Interviewer: What is the target?

Designer: It is a DUF234 domain-containing protein from Cecembia lonarensis, possibly just one domain of it. The binder is a nanobody.

Interviewer: Here is the target sequence: MKEIITRDFSTYSGRMLEDYFIQKVKTEKKYNLIGTYWEKNNQNEIDIVAVNELKKTVLFAEVKRQKKNISLEKLKYKSLHLQKQFEGYSFTFKAFGMEDM

And the starting nanobody, numbered sequentially rather than by an antibody scheme: QVQLQESGGGLVQAGDSLRLSCTTSGSTSSIETTGWFRQAPGEEREFGASIASSGFLLYADSVKGRFTISRDNAKNTVYLQMNSLKAEDTAVYYCAARLKGVLMKEEKIDYWGQGTQVTVSS

Predicted starting complex, target first:
């Protein structure tokens, strides 16, 4: 899988890139729930929301081809509504790009 | 009051797909989150997937990538598309609704359906 992704990286869709990082997050075995967040009314989007209910931690992550196009400050701001739903949780914010593969 | 009616369960072969439906009736606009739990024989009920009115989708790690939750608001119906089914997916599947909150913790569920059996033969 990784070898194929590396060789054909320029043709990868944004969806395939997201799926790659979702699997990478799953292999860390730190999270029991994995999801996505969409707000249609203001079109906010968070590509990966990974939750550990036991340790009460949440990872918010964005995925783009070029990591430099991800603002962690914007991601933090976009997640504020969800953070209120996770009272007592700690939050981590990550940017994933092609260089992180 | 809210009523939940599951449908779509049955007997299938490993590798098959199945779509479960949960139709809600009553005070449906009061529901923040709808989702699915499952209970295999002799095991505790476990969370599968959920969809919030905001569009927040959440899956148990064990089913992410194989199961997809979706909603048709016109029909007040939440679907669970289950692909690449395995014998270990055999369980009673329960629709559940939470009025307020995005996490589907069993002790905080406000309404439960009666359950629908899914059996995956190997």

Where do they meet?

Designer: The nanobody's CDR2 runs along the target strand around I34 and T36, beside a hydrophobic patch that includes V49, L82 and F86. CDR3 and the framework touch the edges. Every structure and outcome here is a computed prediction, with no assay behind it.

Interviewer: The first trial pairs L58V with Y59W in CDR2. What do the old residues touch?

Designer: L58 rests against target L33, and Y59 makes a backbone hydrogen bond with target I34. The pair underperforms the starting design in silico. No reliable pose emerges, so neither mutation can be singled out.

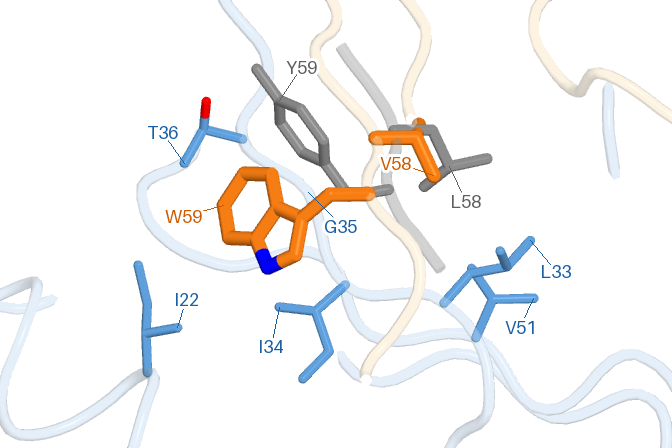
Y59W and L58V near target L33 and I34, with old side chains gray, new ones orange and target residues blue. These views use one predicted model apiece and draw its polar contacts as dashes; the text counts only contacts that most of the models share.

Interviewer: What about G55A with F56P?

Designer: G55 grazes target T36 and W38, while F56 lies against T36, Y37, V49, L82 and F86. This variant underperforms badly in silico, and its placement is uncertain. Proline removes the aromatic ring and constrains the backbone, either of which might hurt, though alanine could contribute.

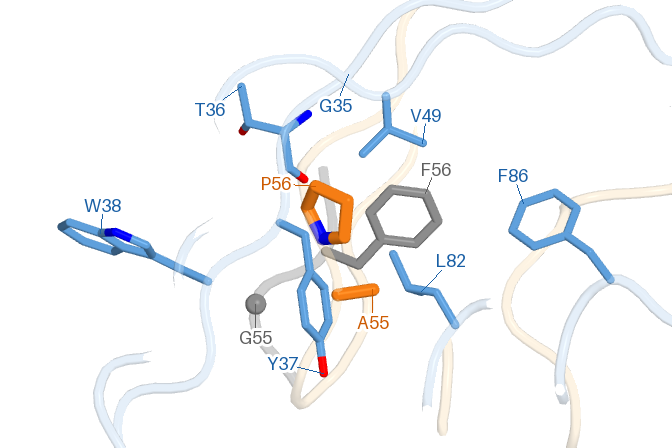
F56P and G55A laid onto the earlier design's pose, near target Y37, W38 and F86.

Interviewer: And F56L alone?

Designer: That replaces the same ring on the hydrophobic patch. In silico it outperforms the start and becomes the running best. L56 keeps target Y37, V49, L82 and F86, giving up T36. Binder E32 gains a hydrogen bond to target Q85 and binder V102 reaches F86, while binder D61 loses its backbone bond to N32. The smaller leucine may let the surfaces settle together.

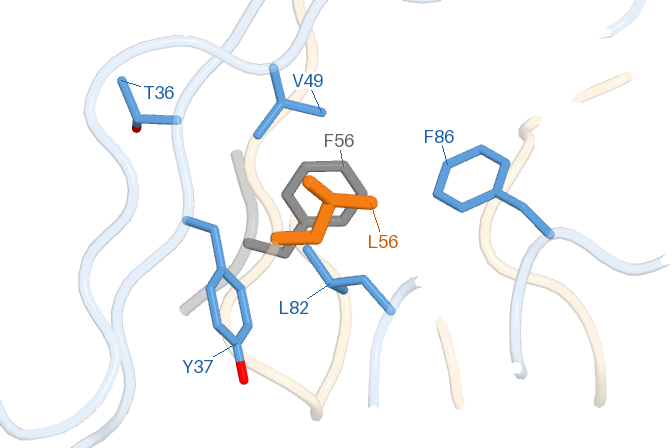
F56L among target Y37, V49, L82 and F86.

Interviewer: Next come S54A, L56N and L57I.

Designer: S54 hydrogen-bonds to target Q85, L56 fills the patch, and L57 pairs its backbone with target T36. The trio underperforms the running best by a wide margin in silico, with no dependable pose. Polar asparagine seems ill suited to a greasy patch, but its effect isn't isolated.

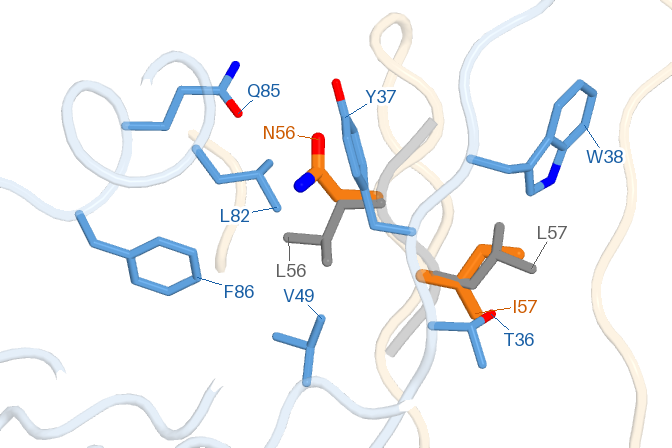
L56N and L57I laid onto the earlier design's pose, near target T36, Y37 and F86.

Interviewer: How about L58P with Y59F?

Designer: These are the residues meeting target L33 and I34. The variant heavily underperforms in silico, and the prediction cannot place it with confidence. Proline lacks a backbone NH and may distort the paired segment, although losing the tyrosine hydroxyl could also matter.

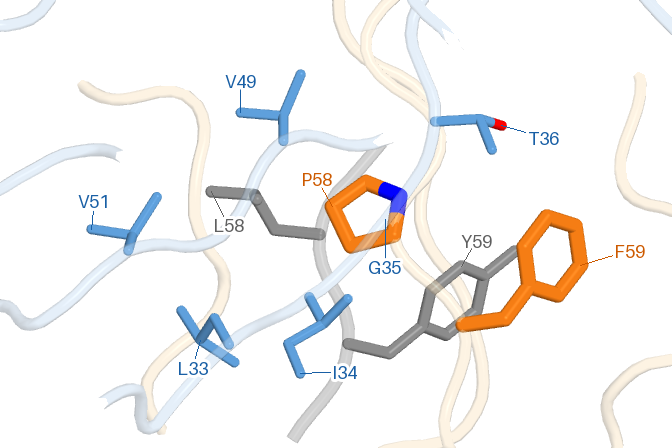
L58P and Y59F near target L33, I34 and G35.

Interviewer: What does L56I do?

Designer: It swaps the leucine touching target Y37, V49, L82 and F86 for its isomer. In silico, it underperforms severely and yields no trustworthy pose. Isoleucine branches right beside the backbone, so the patch probably selects for shape as well as hydrophobicity.

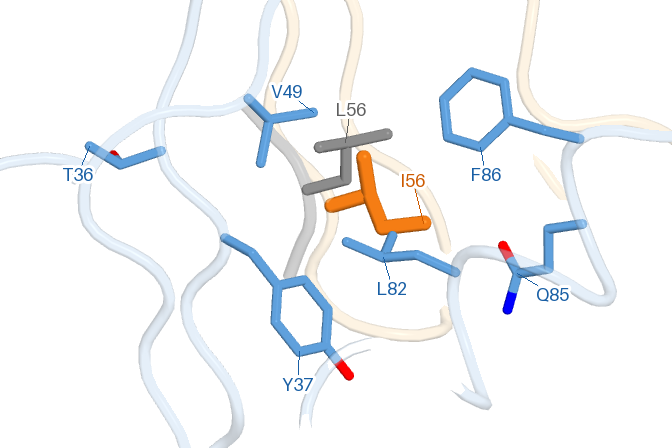
L56I beside target Y37, V49, L82 and F86.

Interviewer: And G55W?

Designer: In the running best, G55 makes a backbone hydrogen bond with target W38. The mutant performs about level in silico and is not kept. W55 leans on W38 but loses that bond, so one interaction may offset the other.

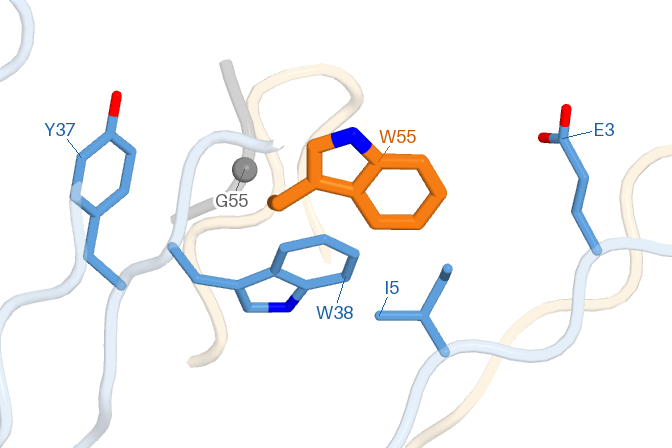
G55W next to target Y37 and W38.

Interviewer: The next trial combines E32Y, L56F and L57A.

Designer: E32, in CDR1, hydrogen-bonds to target Q85, L56 sits in the patch, and L57 pairs with T36. Together the mutations greatly underperform in silico, leaving the pose unresolved. Phenylalanine was already less favored at 56, but the other changes may add to the loss.

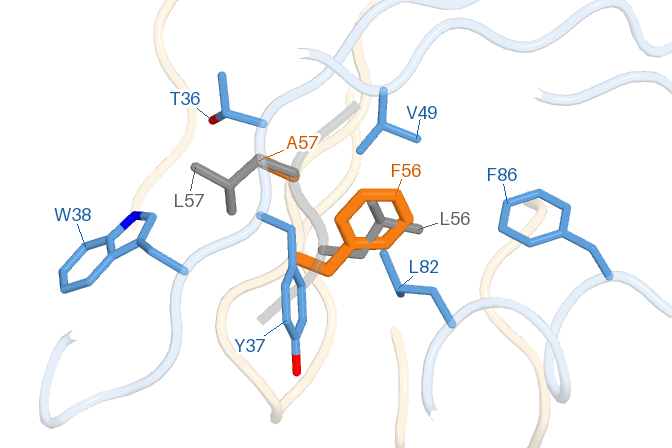
L56F and L57A near target T36, Y37 and F86.

Interviewer: What happens in CDR3 with L103F and K105E?

Designer: L103 contacts target E53 and F86, and K105 just brushes E53. The pair underperforms in silico. F103 extends its reach to target L33, V51 and Y89, but E105 puts a negative charge near E53, and binder E32 loses its bond to Q85. Repulsion may outweigh the added packing, though neither mutation is tried alone.

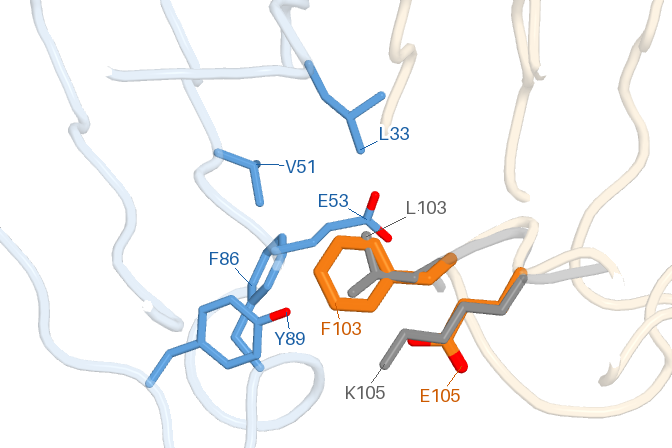
L103F and K105E near target E53, F86 and Y89.

Interviewer: And L58F by itself?

Designer: L58 is the leucine lying on target L33. Phenylalanine there underperforms sharply in silico, with no credible pose. Since the variants carrying valine or proline also lost ground, this spot may need leucine's particular size and shape.

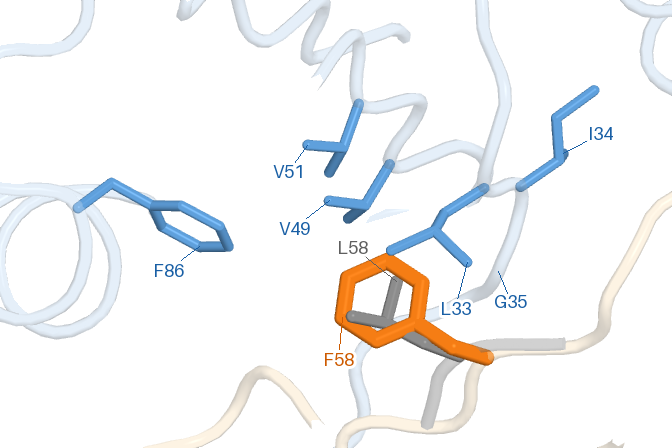
L58F near target L33, V49 and V51.

Interviewer: What about S30I with L57R?

Designer: S30, in CDR1, has no lasting target contact, and L57 offers its backbone bond to target T36. This variant outperforms by a wide margin in silico and becomes the running best. R57 keeps that bond, lies against target W38 and hydrogen-bonds to its backbone. Arginine suits this spot because its long chain can cover a ring while its tip donates hydrogen bonds. I30 makes no steady contact, so R57 is the likelier cause, though that is an inference.

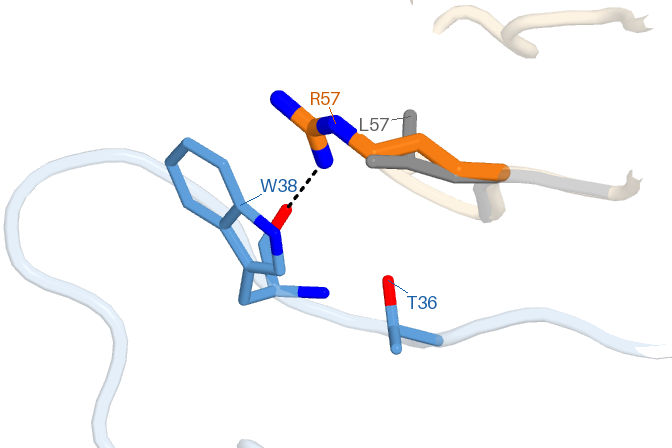
L57R beside target T36 and W38.

Interviewer: Then S54G, K105R and K108E?

Designer: By now S54 only skims target Y37, E39, H81, L82 and Q85. K105 brushes E53, and K108 has no stable contact. The combination outperforms in silico and is carried forward as the running best. G54 lightly touches target Y37, W38, E39 and N42, while the contacts at 105 and 108 are unchanged. Binder R57 gains a salt bridge to target E39. In the framework, D61 regains its backbone bond to target N32 but loses a salt bridge to K26, and K64 bonds to K26 through the backbone. Glycine may help the loop adjust, but the credit cannot be divided.

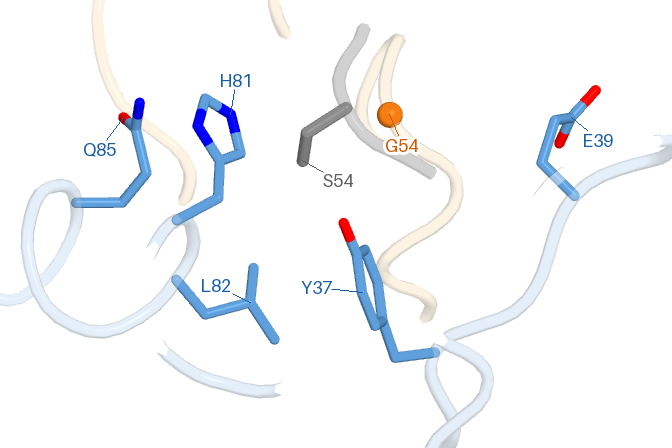
S54G near target Y37, E39 and Q85.

Interviewer: What does G55R do on that design?

Designer: It replaces the glycine whose backbone bonds to target W38. In silico, it underperforms markedly. R55 keeps the bond and contacts target Y37 and E39, but binder R57 loses its hydrogen bond to W38 and its salt bridge to E39, and binder L58 leaves L33. The new side chain seems to displace its neighbor.

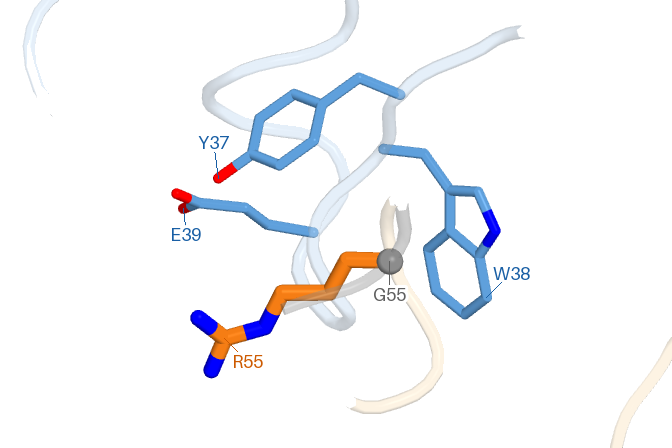
G55R beside target Y37, W38 and E39.

Interviewer: And G54A, G55R and Y59K together?

Designer: G54 lightly touches the stretch around target E39, while G55 and Y59 make backbone bonds to W38 and I34. The set falls far short, underperforming in silico without a convincing pose. G55R is costly even alone, so this says little about the other mutations.

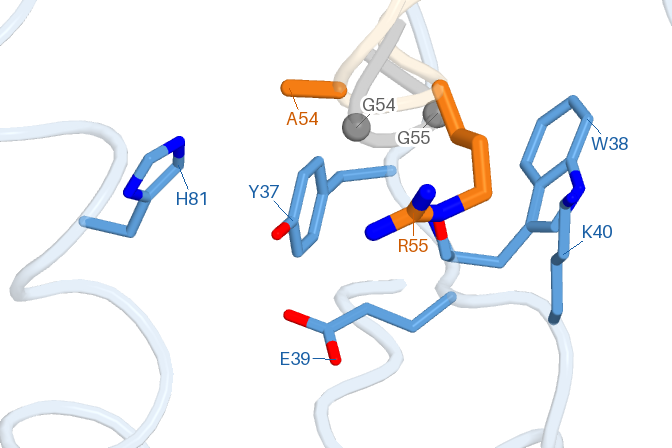
G55R and G54A near target Y37, W38 and E39.

Interviewer: How does G55N fare?

Designer: Again the starting point is glycine's backbone bond to target W38. Asparagine strongly underperforms in silico. N55 rests on W38 without that bond, R57 loses its hydrogen bond to W38, and binder R57 and R71 both lose salt bridges to E39. Tryptophan was tolerated at 55 before R57 arrived, so glycine may matter chiefly by leaving room for this arginine network.

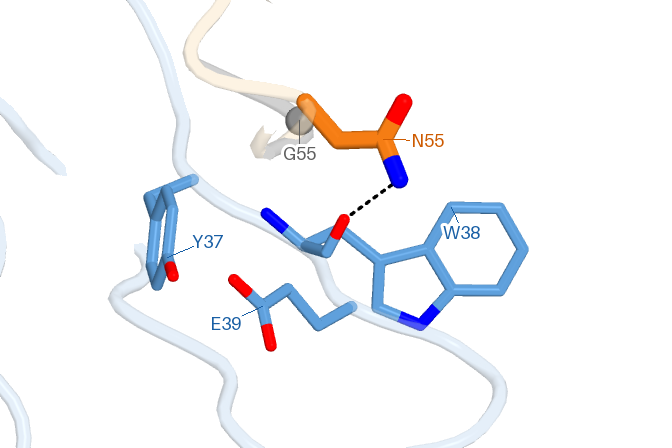
G55N next to target W38 and E39.

Interviewer: What about E32P with R57N?

Designer: E32 now only grazes target Q85, whereas R57 engages T36, W38 and E39. The pair underperforms substantially in silico. P32 has no steady contact, and N57 retains only the backbone bond to T36. Binder L58 also leaves L33, and R71 loses E39. Asparagine is probably too short, and lacks the charge, to replace arginine, though proline may share the blame.

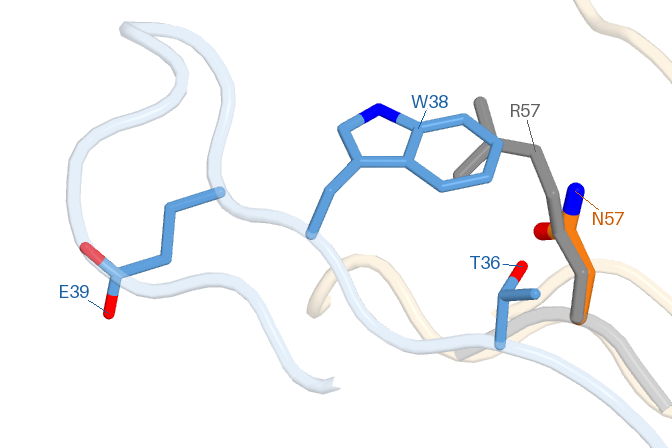
R57N near target T36, W38 and E39.

Interviewer: Which design comes out best overall?

Designer: The one carrying S30I, S54G, F56L, L57R, K105R and K108E. It far outperforms the start in silico, and its interface is confidently predicted. Its sequence is: QVQLQESGGGLVQAGDSLRLSCTTSGSTSIIETTGWFRQAPGEEREFGASIASGGLRLYADSVKGRFTISRDNAKNTVYLQMNSLKAEDTAVYYCAARLKGVLMREEEIDYWGQGTQVTVSS

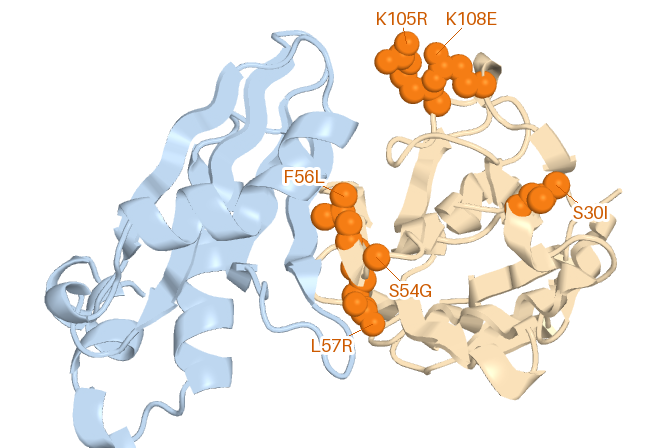
The final complex, with the target pale blue, the binder pale orange and side chains that differ from the start as orange spheres.

Interviewer: So what does this target want from a binder?

Designer: The predictions favor a CDR2 whose backbone pairs with target I34, T36 and W38, through binder positions 59, 57 and 55. They favor leucine at 56 for the patch of Y37, V49, L82 and F86, and leucine at 58 against L33. At 57 they favor arginine, covering W38 and joining binder R71 at E39, with glycine at 55 leaving it room. Around that core, hydrophobic binder residues F47, V102 and L103 cover target L33, F86 and Y89, while binder D61 and K64 meet K26.

They disfavor isoleucine at 56, aromatic rings at 56 or 58, and arginine or asparagine at 55 beside R57. Less certainly, because those mutations came in combinations, they argue against proline in the paired segment, a polar residue at 56 and negative charge near target E53.